# Reading a nanobody interface: substitutions against a DUF3576 protein

The target is a DUF3576 domain-containing protein from Alphaproteobacteria: MLGSGPRATAPDAGIGVNAFLWRASLDTLSFMPLEQIDPFGGVIITDWYANPEAPEERFKATVYVLDSRLRADALSVQLFRQARNPSTGDWTDVVVDQGTRIQVENAILTRARQMRISQLPGS

The starting binder is a nanobody (VHH): QLQLVESGGGLVQAGGSMRLSCAASGSLNFYEMGWHRQAPGKQRELVAAIFLAATEYDDSVKGRFTISRDNTKNTVYLQMNSLKVEDTAVYYCARKSLFDDEYSYWGQGTQVTVSS

Modelled complex:
């Protein structure tokens, strides 16, 4: 009997993260150096990244995938921004507004939904 | 230095379709890309924007225009369908940092003319 046995989807036995959100997070942040990846806990921590055209500014992200469902509230992104102080040469924190965080979350969510659609039967 | 080069413009009849391209000489990651247009005597206006997979459209083009990007070619596209005479304008591609309020790099523009 084909397909009659117990079927475990990717979130079996208490895996608490959505696979599409996880993959989309990695894909979206792939241009940044990664400091720590915990696929079981659903955490991605990048290292600092500076755009080549603006080296006096750098960014770091932490992504949490909080739920096995593909929903907006299953994703939380923290963004950190620093600028080089021209007087001291030191890096100082710069405020990152809430709209910027939301833009990154939306981009990850959109990517995850695209990945899910491409894997659906008949899609 | 970043360069943005638009192509694909020209003359098209109303109801027709056209695809614009914007090739960038550098990475587009962590940048918002936008298509803007300026009709004669009018202010430049944002038509469509894309950041990674997320898109946004002006209401006047929603459902007719589609912005997309090819990550491997550092290229952004604007597919324009059901074109109207009022879509006639110079179309500009622009880039801004995620954290900036204004676009800081602009292409030279490509003319789109829609005839009735």
């Amino acid at each position: 009997m084909l397909g009659s046995g117990p079927r475990a989807t990717a979130p079996d036995a208490g895996i608490g993260v959505n696979a599409f959100l996880w993959r989309a997070s990695l894909d979206t942040l792939s241009f940044m150096p990664l400091e720590q990846i915990d696929p079981f806990g659903g955490v991605i921590i990048t290292d600092w990244y500076a755009n080549p055209e603006a080296p006096e500014e750098r960014f770091k992200a932490t992504v949490y995938v909080l739920d096995s469902r593909l929903r907006a509230d299953a994703l939380s992104v923290q963004l950190f921004r620093q600028a080089r102080n021209p007087s001291t040469g030191d890096w100082t924190d710069v405020v990152v507004d809430q709209g910027t965080r939301i833009q990154v979350e939306n981009a990850i969510l959109t990517r995850a939904r695209q990945m899910r659609i491409s894997q659906l039967p008949g899609s | 230095q970043l360069q943005l080069v638009e192509s694909g413009g020209g003359l098209v009849q109303a109801g027709g379709s056209m695809r614009l391209s914007c090739a960038a000489s550098g990475s587009l990651n962590f940048y918002e890309m936008g298509w803007h247009r300026q009709a004669p005597g009018k202010q430049r206006e944002l038509v469509a924007a894309i950041f990674l997979a997320a898109t946004e459209y002006d209401d006047s083009v929603k459902g007719r225009f589609t912005i997309s990007r090819d990550n491997t070619k550092n290229t952004v596209y604007l597919q324009m369908n059901s074109l109207k005479v009022e879509d006639t304008a110079v179309y500009y591609c622009a880039r801004k940092s995620l954290f900036d309020d204004e676009y800081s790099y602009w292409g030279q523009g490509t003319q789109v003319t829609v005839s009735s």

In the starting complex, the binder's CDR1 loop meets target Phe31, Asn51, Glu53, Phe59 and Gln103. CDR2 lies against a helical surface that includes target Thr28, Val104, Ala107 and Arg111. CDR3 reaches target Glu53, Phe59, Arg81, Val96, Thr100 and Gln103.

All structures and outcomes here are computed predictions, and real binding may differ. Residues are numbered sequentially along each chain, without an antibody numbering scheme. Every substitution is in the binder, and each candidate is built from and compared with the current lead, initially the starting design.

## N29R

N29R scores below the current lead. Binder Asn29 in CDR1 rests against target Phe31, but with a long, charged arginine there, the complex has no reliable predicted arrangement. Asn29 stays.

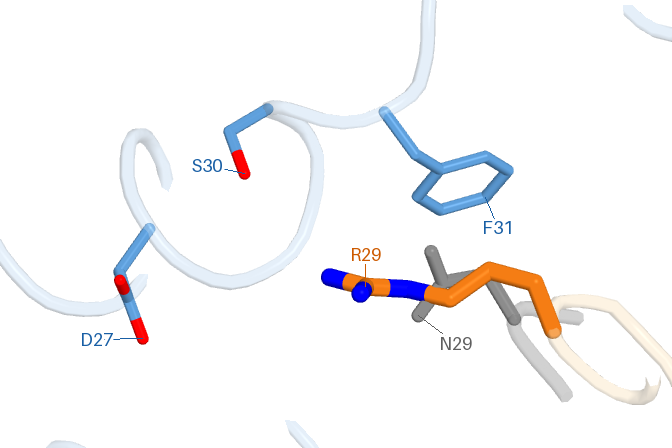
N29R near target Asp27, Ser30 and Phe31, with the old side chain gray, the new one orange and target residues blue. Each close-up shows one of several predicted models, with close polar atoms joined by dashes; some don't hold up in repeat predictions, and the text doesn't count them.

## F51Y

F51Y ranks worse. Binder Phe51 in CDR2 lies against target Gln103 and Val104, and the tyrosine variant cannot be placed with confidence. Tyrosine adds only a hydroxyl, which may be costly to bury without a hydrogen-bond partner.

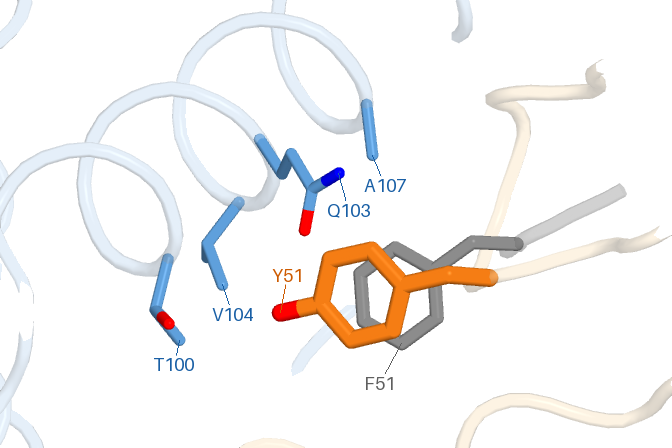
F51Y beside target Thr100, Gln103, Val104 and Ala107.

## N29W

With N29W, the candidate scores below the current lead. Tryptophan could in principle stack on target Phe31, which binder Asn29 touches, yet no dependable binding mode emerges. An aromatic neighbour does not guarantee room for another ring.

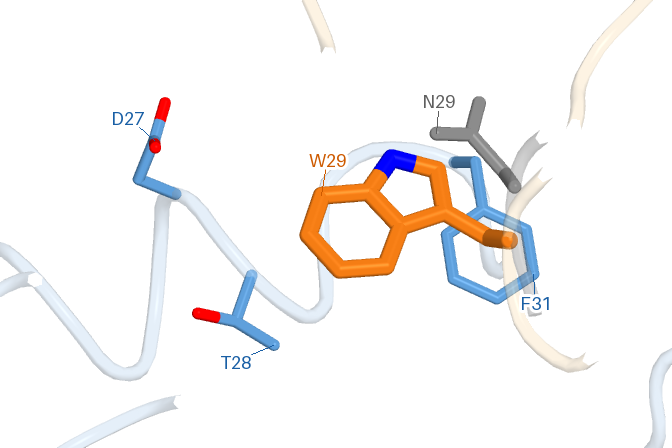
N29W near target Asp27, Thr28 and Phe31.

## R95K

R95K ranks about level with the current lead. Binder Arg95 in CDR3 forms a salt bridge with target Glu53, and lysine preserves it. The positive charge appears to matter more than the group carrying it. The current lead keeps Arg95.

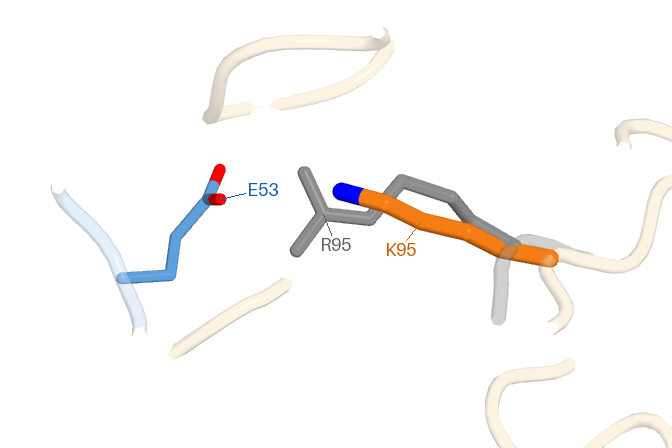
R95K opposite target Glu53.

## N29K and F51Q

Together, N29K and F51Q rank worse. Lysine adds charge where the binder touched target Phe31, while glutamine removes the ring that met target Gln103 and Val104. The resulting placement is uncertain, and neither substitution can be blamed alone.

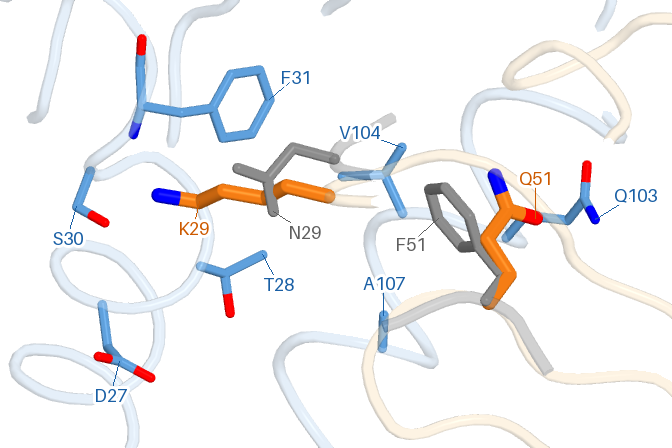
N29K and F51Q laid onto the earlier pose, near target Phe31, Gln103 and Val104.

## L98I

L98I scores above the current lead and is carried forward. Binder Leu98 in CDR3 touches target Thr100 and Gln103. Isoleucine keeps the Thr100 packing and adds a backbone hydrogen bond to that residue, though the Gln103 contact drops away. It branches closer to the backbone than leucine does, which may settle the loop into a shape that suits the bond.

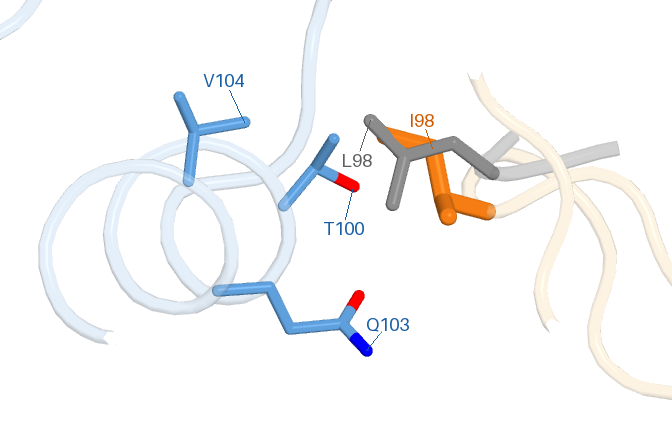
L98I beside target Thr100, Gln103 and Val104.

## I98V and F99Y

The pair I98V and F99Y ranks far worse. Valine shortens the side chain against target Thr100. Tyrosine adds a hydroxyl to binder Phe99, which nestles among target Phe59, Arg81, Val96 and Thr100. Either could disturb the CDR3 fit, but the structure is too uncertain to say how.

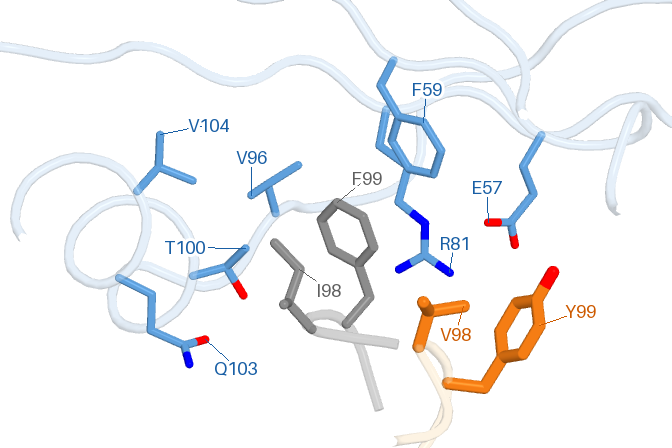
I98V and F99Y laid onto the earlier pose, near target Phe59, Arg81, Val96 and Thr100.

## N29F

N29F scores far below the current lead. The contact between binder Asn29 and target Phe31 gives way to an unresolved interface. As with tryptophan, a ring seems a poor replacement for the small polar amide.

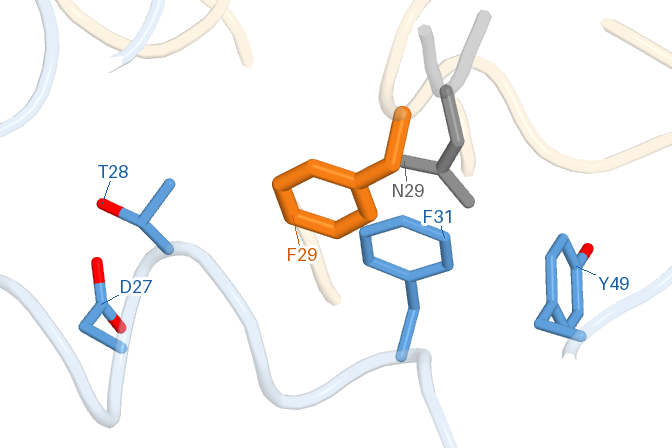
N29F near target Asp27, Thr28, Phe31 and Tyr49.

## N29L

N29L also ranks far worse, and the prediction offers no trustworthy contact with target Phe31. Leucine roughly resembles asparagine in shape, so bulk alone is an unlikely explanation. Binder Asn29 may support CDR1 through its polarity or backbone preferences.

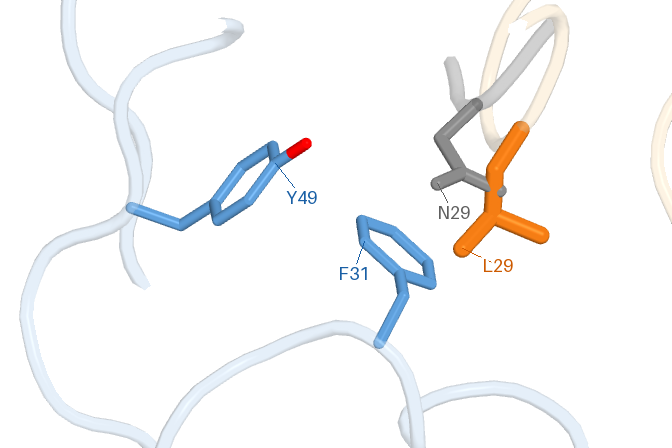
N29L laid onto the earlier pose, near target Phe31 and Tyr49.

## A53T

A53T scores below the current lead. Binder Ala53 in CDR2 sits against target Arg111, and threonine leaves the binder's placement uncertain. A branched side chain may fit poorly so close to the target helix.

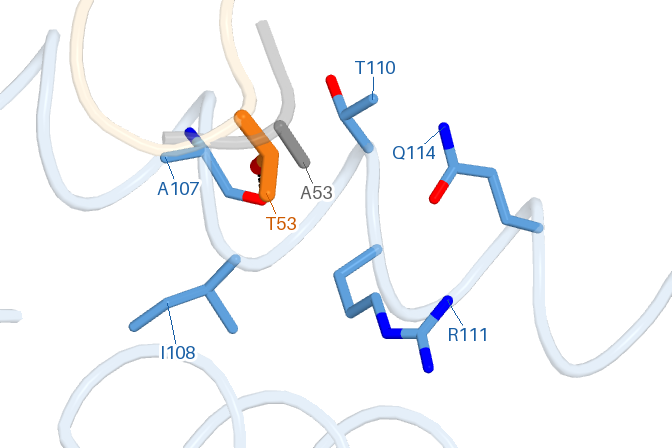
A53T beside target Ala107, Thr110, Arg111 and Gln114.

## N29G and A54P

Combining N29G with A54P gives a candidate that ranks worse. Glycine removes the side chain touching target Phe31, and proline constrains the backbone where binder Ala54 meets target Ala107. Either could alter a loop's shape, but no clear complex is predicted and their effects cannot be separated.

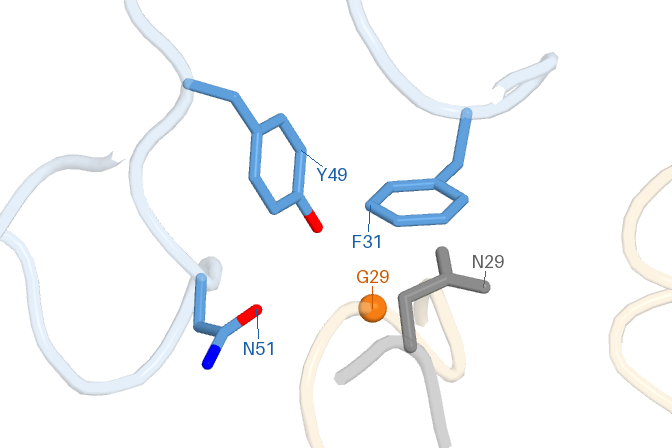
N29G near target Phe31, Tyr49 and Asn51.

## A53N

A53N ranks worse. Binder Asn53 keeps alanine's contact with target Arg111 and adds a hydrogen bond to target Thr28, so the contacts do not explain the result. One possibility is that the bond fails to repay the cost of accommodating a larger, polar group.

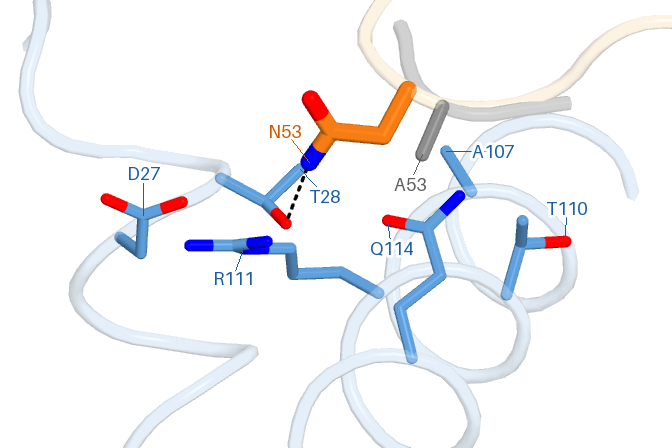
A53N among target Thr28, Ala107, Thr110 and Arg111.

## F51H and F99Y

F51H with F99Y scores far below the current lead. Both make a contact ring more polar, one against target Gln103, Val104 and Ala107, the other beside target Phe59 and Val96. The binder's position becomes unclear. Poorer hydrophobic packing is plausible, though neither substitution is isolated.

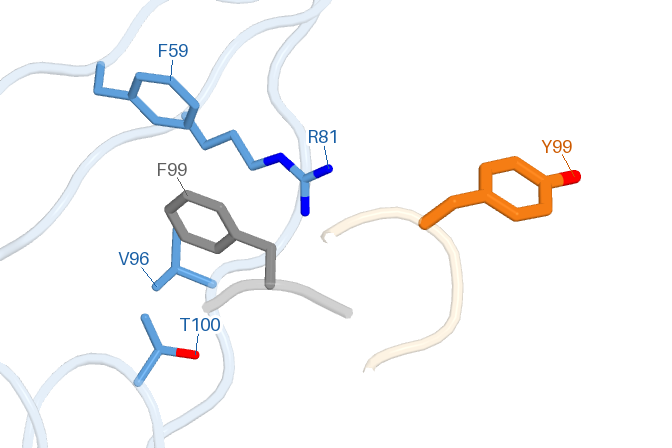
F99Y laid onto the earlier pose, among target Phe59, Arg81, Val96 and Thr100.

## A53T and F99W

The candidate carrying A53T and F99W ranks worse. It enlarges the side chains facing target Arg111 and the patch around target Phe59, and yields no convincing arrangement. Since A53T alone already scores below the same lead, this says little about tryptophan.

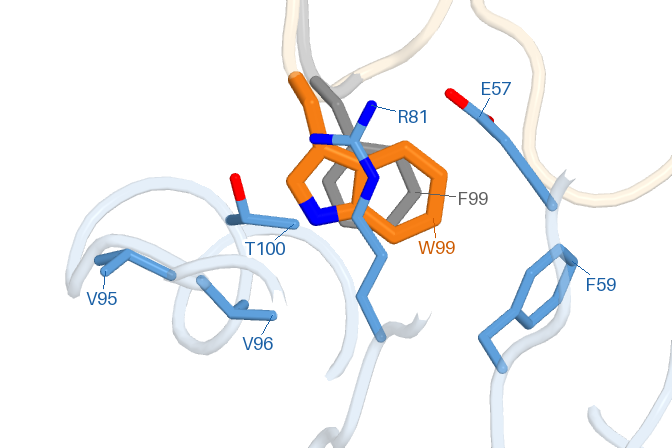
F99W among target Phe59, Arg81, Val96 and Thr100.

## S27Q and F99I

S27Q and F99I together rank far worse. Binder Ser27 makes a backbone hydrogen bond with target Glu53, while binder Phe99 offers a broad ring to target Phe59 and its neighbours. The new contacts cannot be read reliably, so the lost ring, a shifted CDR1 or both may be responsible.

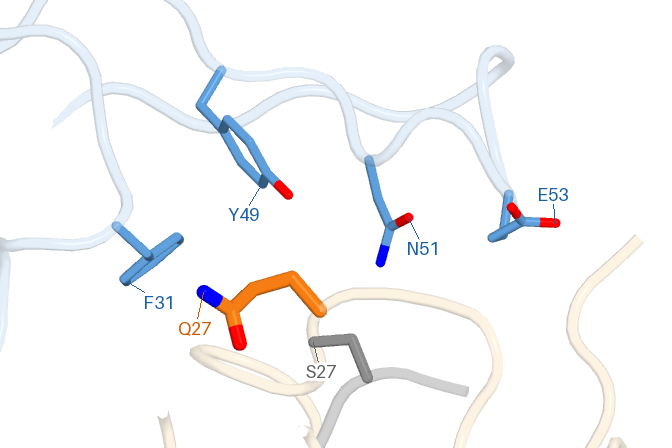
S27Q near target Phe31, Tyr49, Asn51 and Glu53.

## L52F

L52F ranks better and joins L98I in the current lead. Binder Leu52 in CDR2 touches target Thr28 and Ala107; phenylalanine keeps those contacts and also reaches target Phe31. The larger side chain probably fills this surface more completely. Elsewhere, binder Ile98 gains contact with target Gln103.

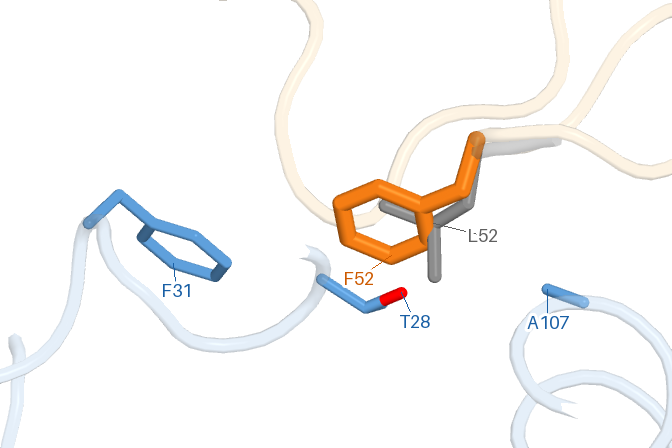
L52F beside target Thr28, Phe31 and Ala107.

## F30V

F30V scores far below the current lead. Binder Phe30 in CDR1 sits in a hydrophobic cluster of target Phe31, Met32, Phe59 and Leu79. Valine still touches target Phe31 and Phe59 but loses the others. A short, branched side chain may fill this space poorly.

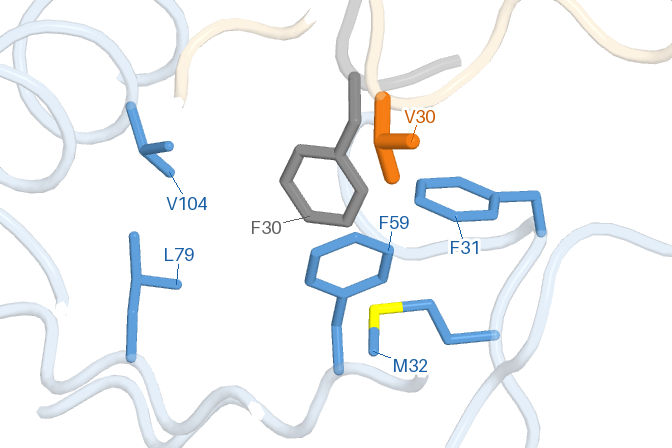
F30V among target Phe31, Met32, Phe59 and Leu79.

## A53G

A53G ranks far worse. Binder Ala53 now touches target Thr110 and Arg111, and without its methyl group the complex has no well-defined arrangement. Glycine may cost packing and loosen CDR2. Taken with the threonine and asparagine results, this suggests a close fit for alanine.

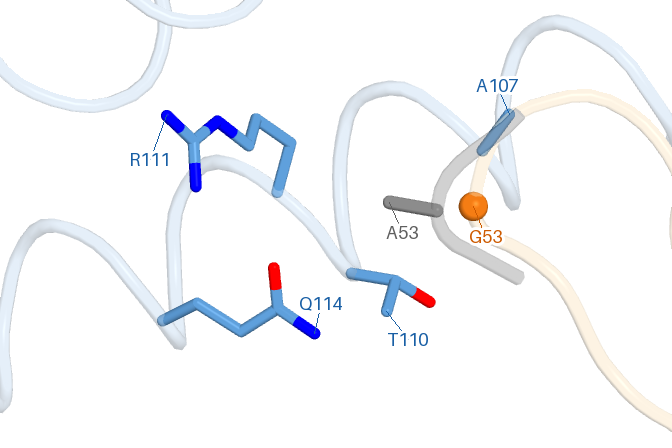
A53G beside target Ala107, Thr110, Arg111 and Gln114.

## F30M and E32V

F30M with E32V scores above the current lead, and both are kept. Binder Met30 touches target Phe31 and Phe59 but, like Val30, loses target Met32 and Leu79, so those lost contacts alone may not explain F30V. Methionine's length and flexibility may suit the space better than valine's shape.

Binder Glu32 hydrogen-bonds to target Gln103, which Val32 only grazes, while binder Tyr31 gains a hydrogen bond to target Asn51. That bond or the removal of an interface charge may help, but neither substitution can take the credit alone.

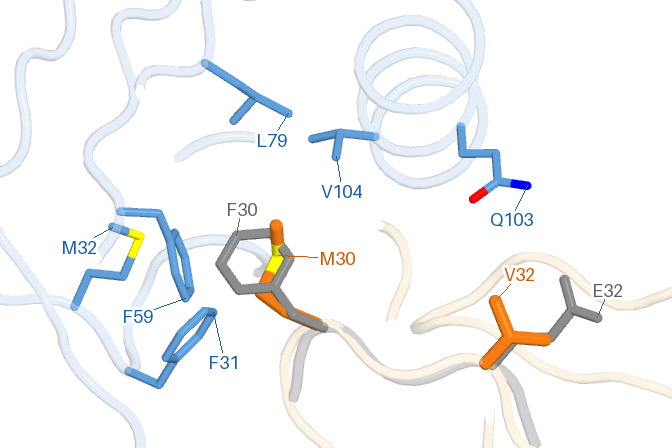
F30M and E32V near target Phe31, Met32, Phe59, Leu79 and Gln103.

## The resulting design

The best design overall carries F30M, E32V, L52F and L98I: QLQLVESGGGLVQAGGSMRLSCAASGSLNMYVMGWHRQAPGKQRELVAAIFFAATEYDDSVKGRFTISRDNTKNTVYLQMNSLKVEDTAVYYCARKSIFDDEYSYWGQGTQVTVSS

It ranks far better than the starting design, and its interface is predicted with moderate confidence.

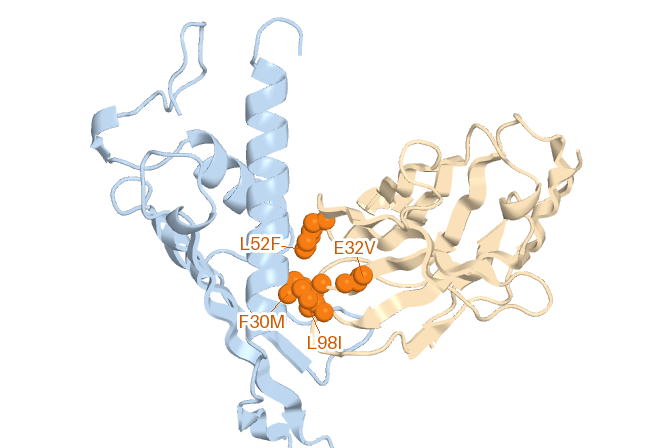
The whole final complex, with the target pale blue, the binder pale orange and the side chains that differ from the start as orange spheres.

## What this target wants from a binder

The predictions favor hydrophobic packing from all three loops. In CDR1, binder position 30 suits a sizeable nonpolar side chain against target Phe31 and Phe59, either phenylalanine or, alongside Val32, methionine. In CDR2, binder Phe51 covers target Gln103, Val104 and Ala107, while binder Phe52 spans target Thr28, Phe31 and Ala107. Small alanines at binder positions 53 and 54 lie close against the helix. In CDR3, binder Ile98 meets target Thr100 and Gln103, and binder Phe99 sits among target Phe59, Arg81, Val96 and Thr100.

Polar contacts complete the modelled interface. Arginine or lysine at binder position 95 pairs with target Glu53, and binder Tyr31 hydrogen-bonds to target Asn51 and Glu53. Binder Asp101 lies near the similarly charged target Asp97, a possible repulsion that no candidate tests.

The predictions disfavor replacing binder Asn29 with arginine, leucine or an aromatic residue, shortening position 30 to valine, adding a hydroxyl to Phe51, and making Ala53 larger or smaller. They also lean toward keeping binder Phe99, although every replacement there comes paired with another substitution.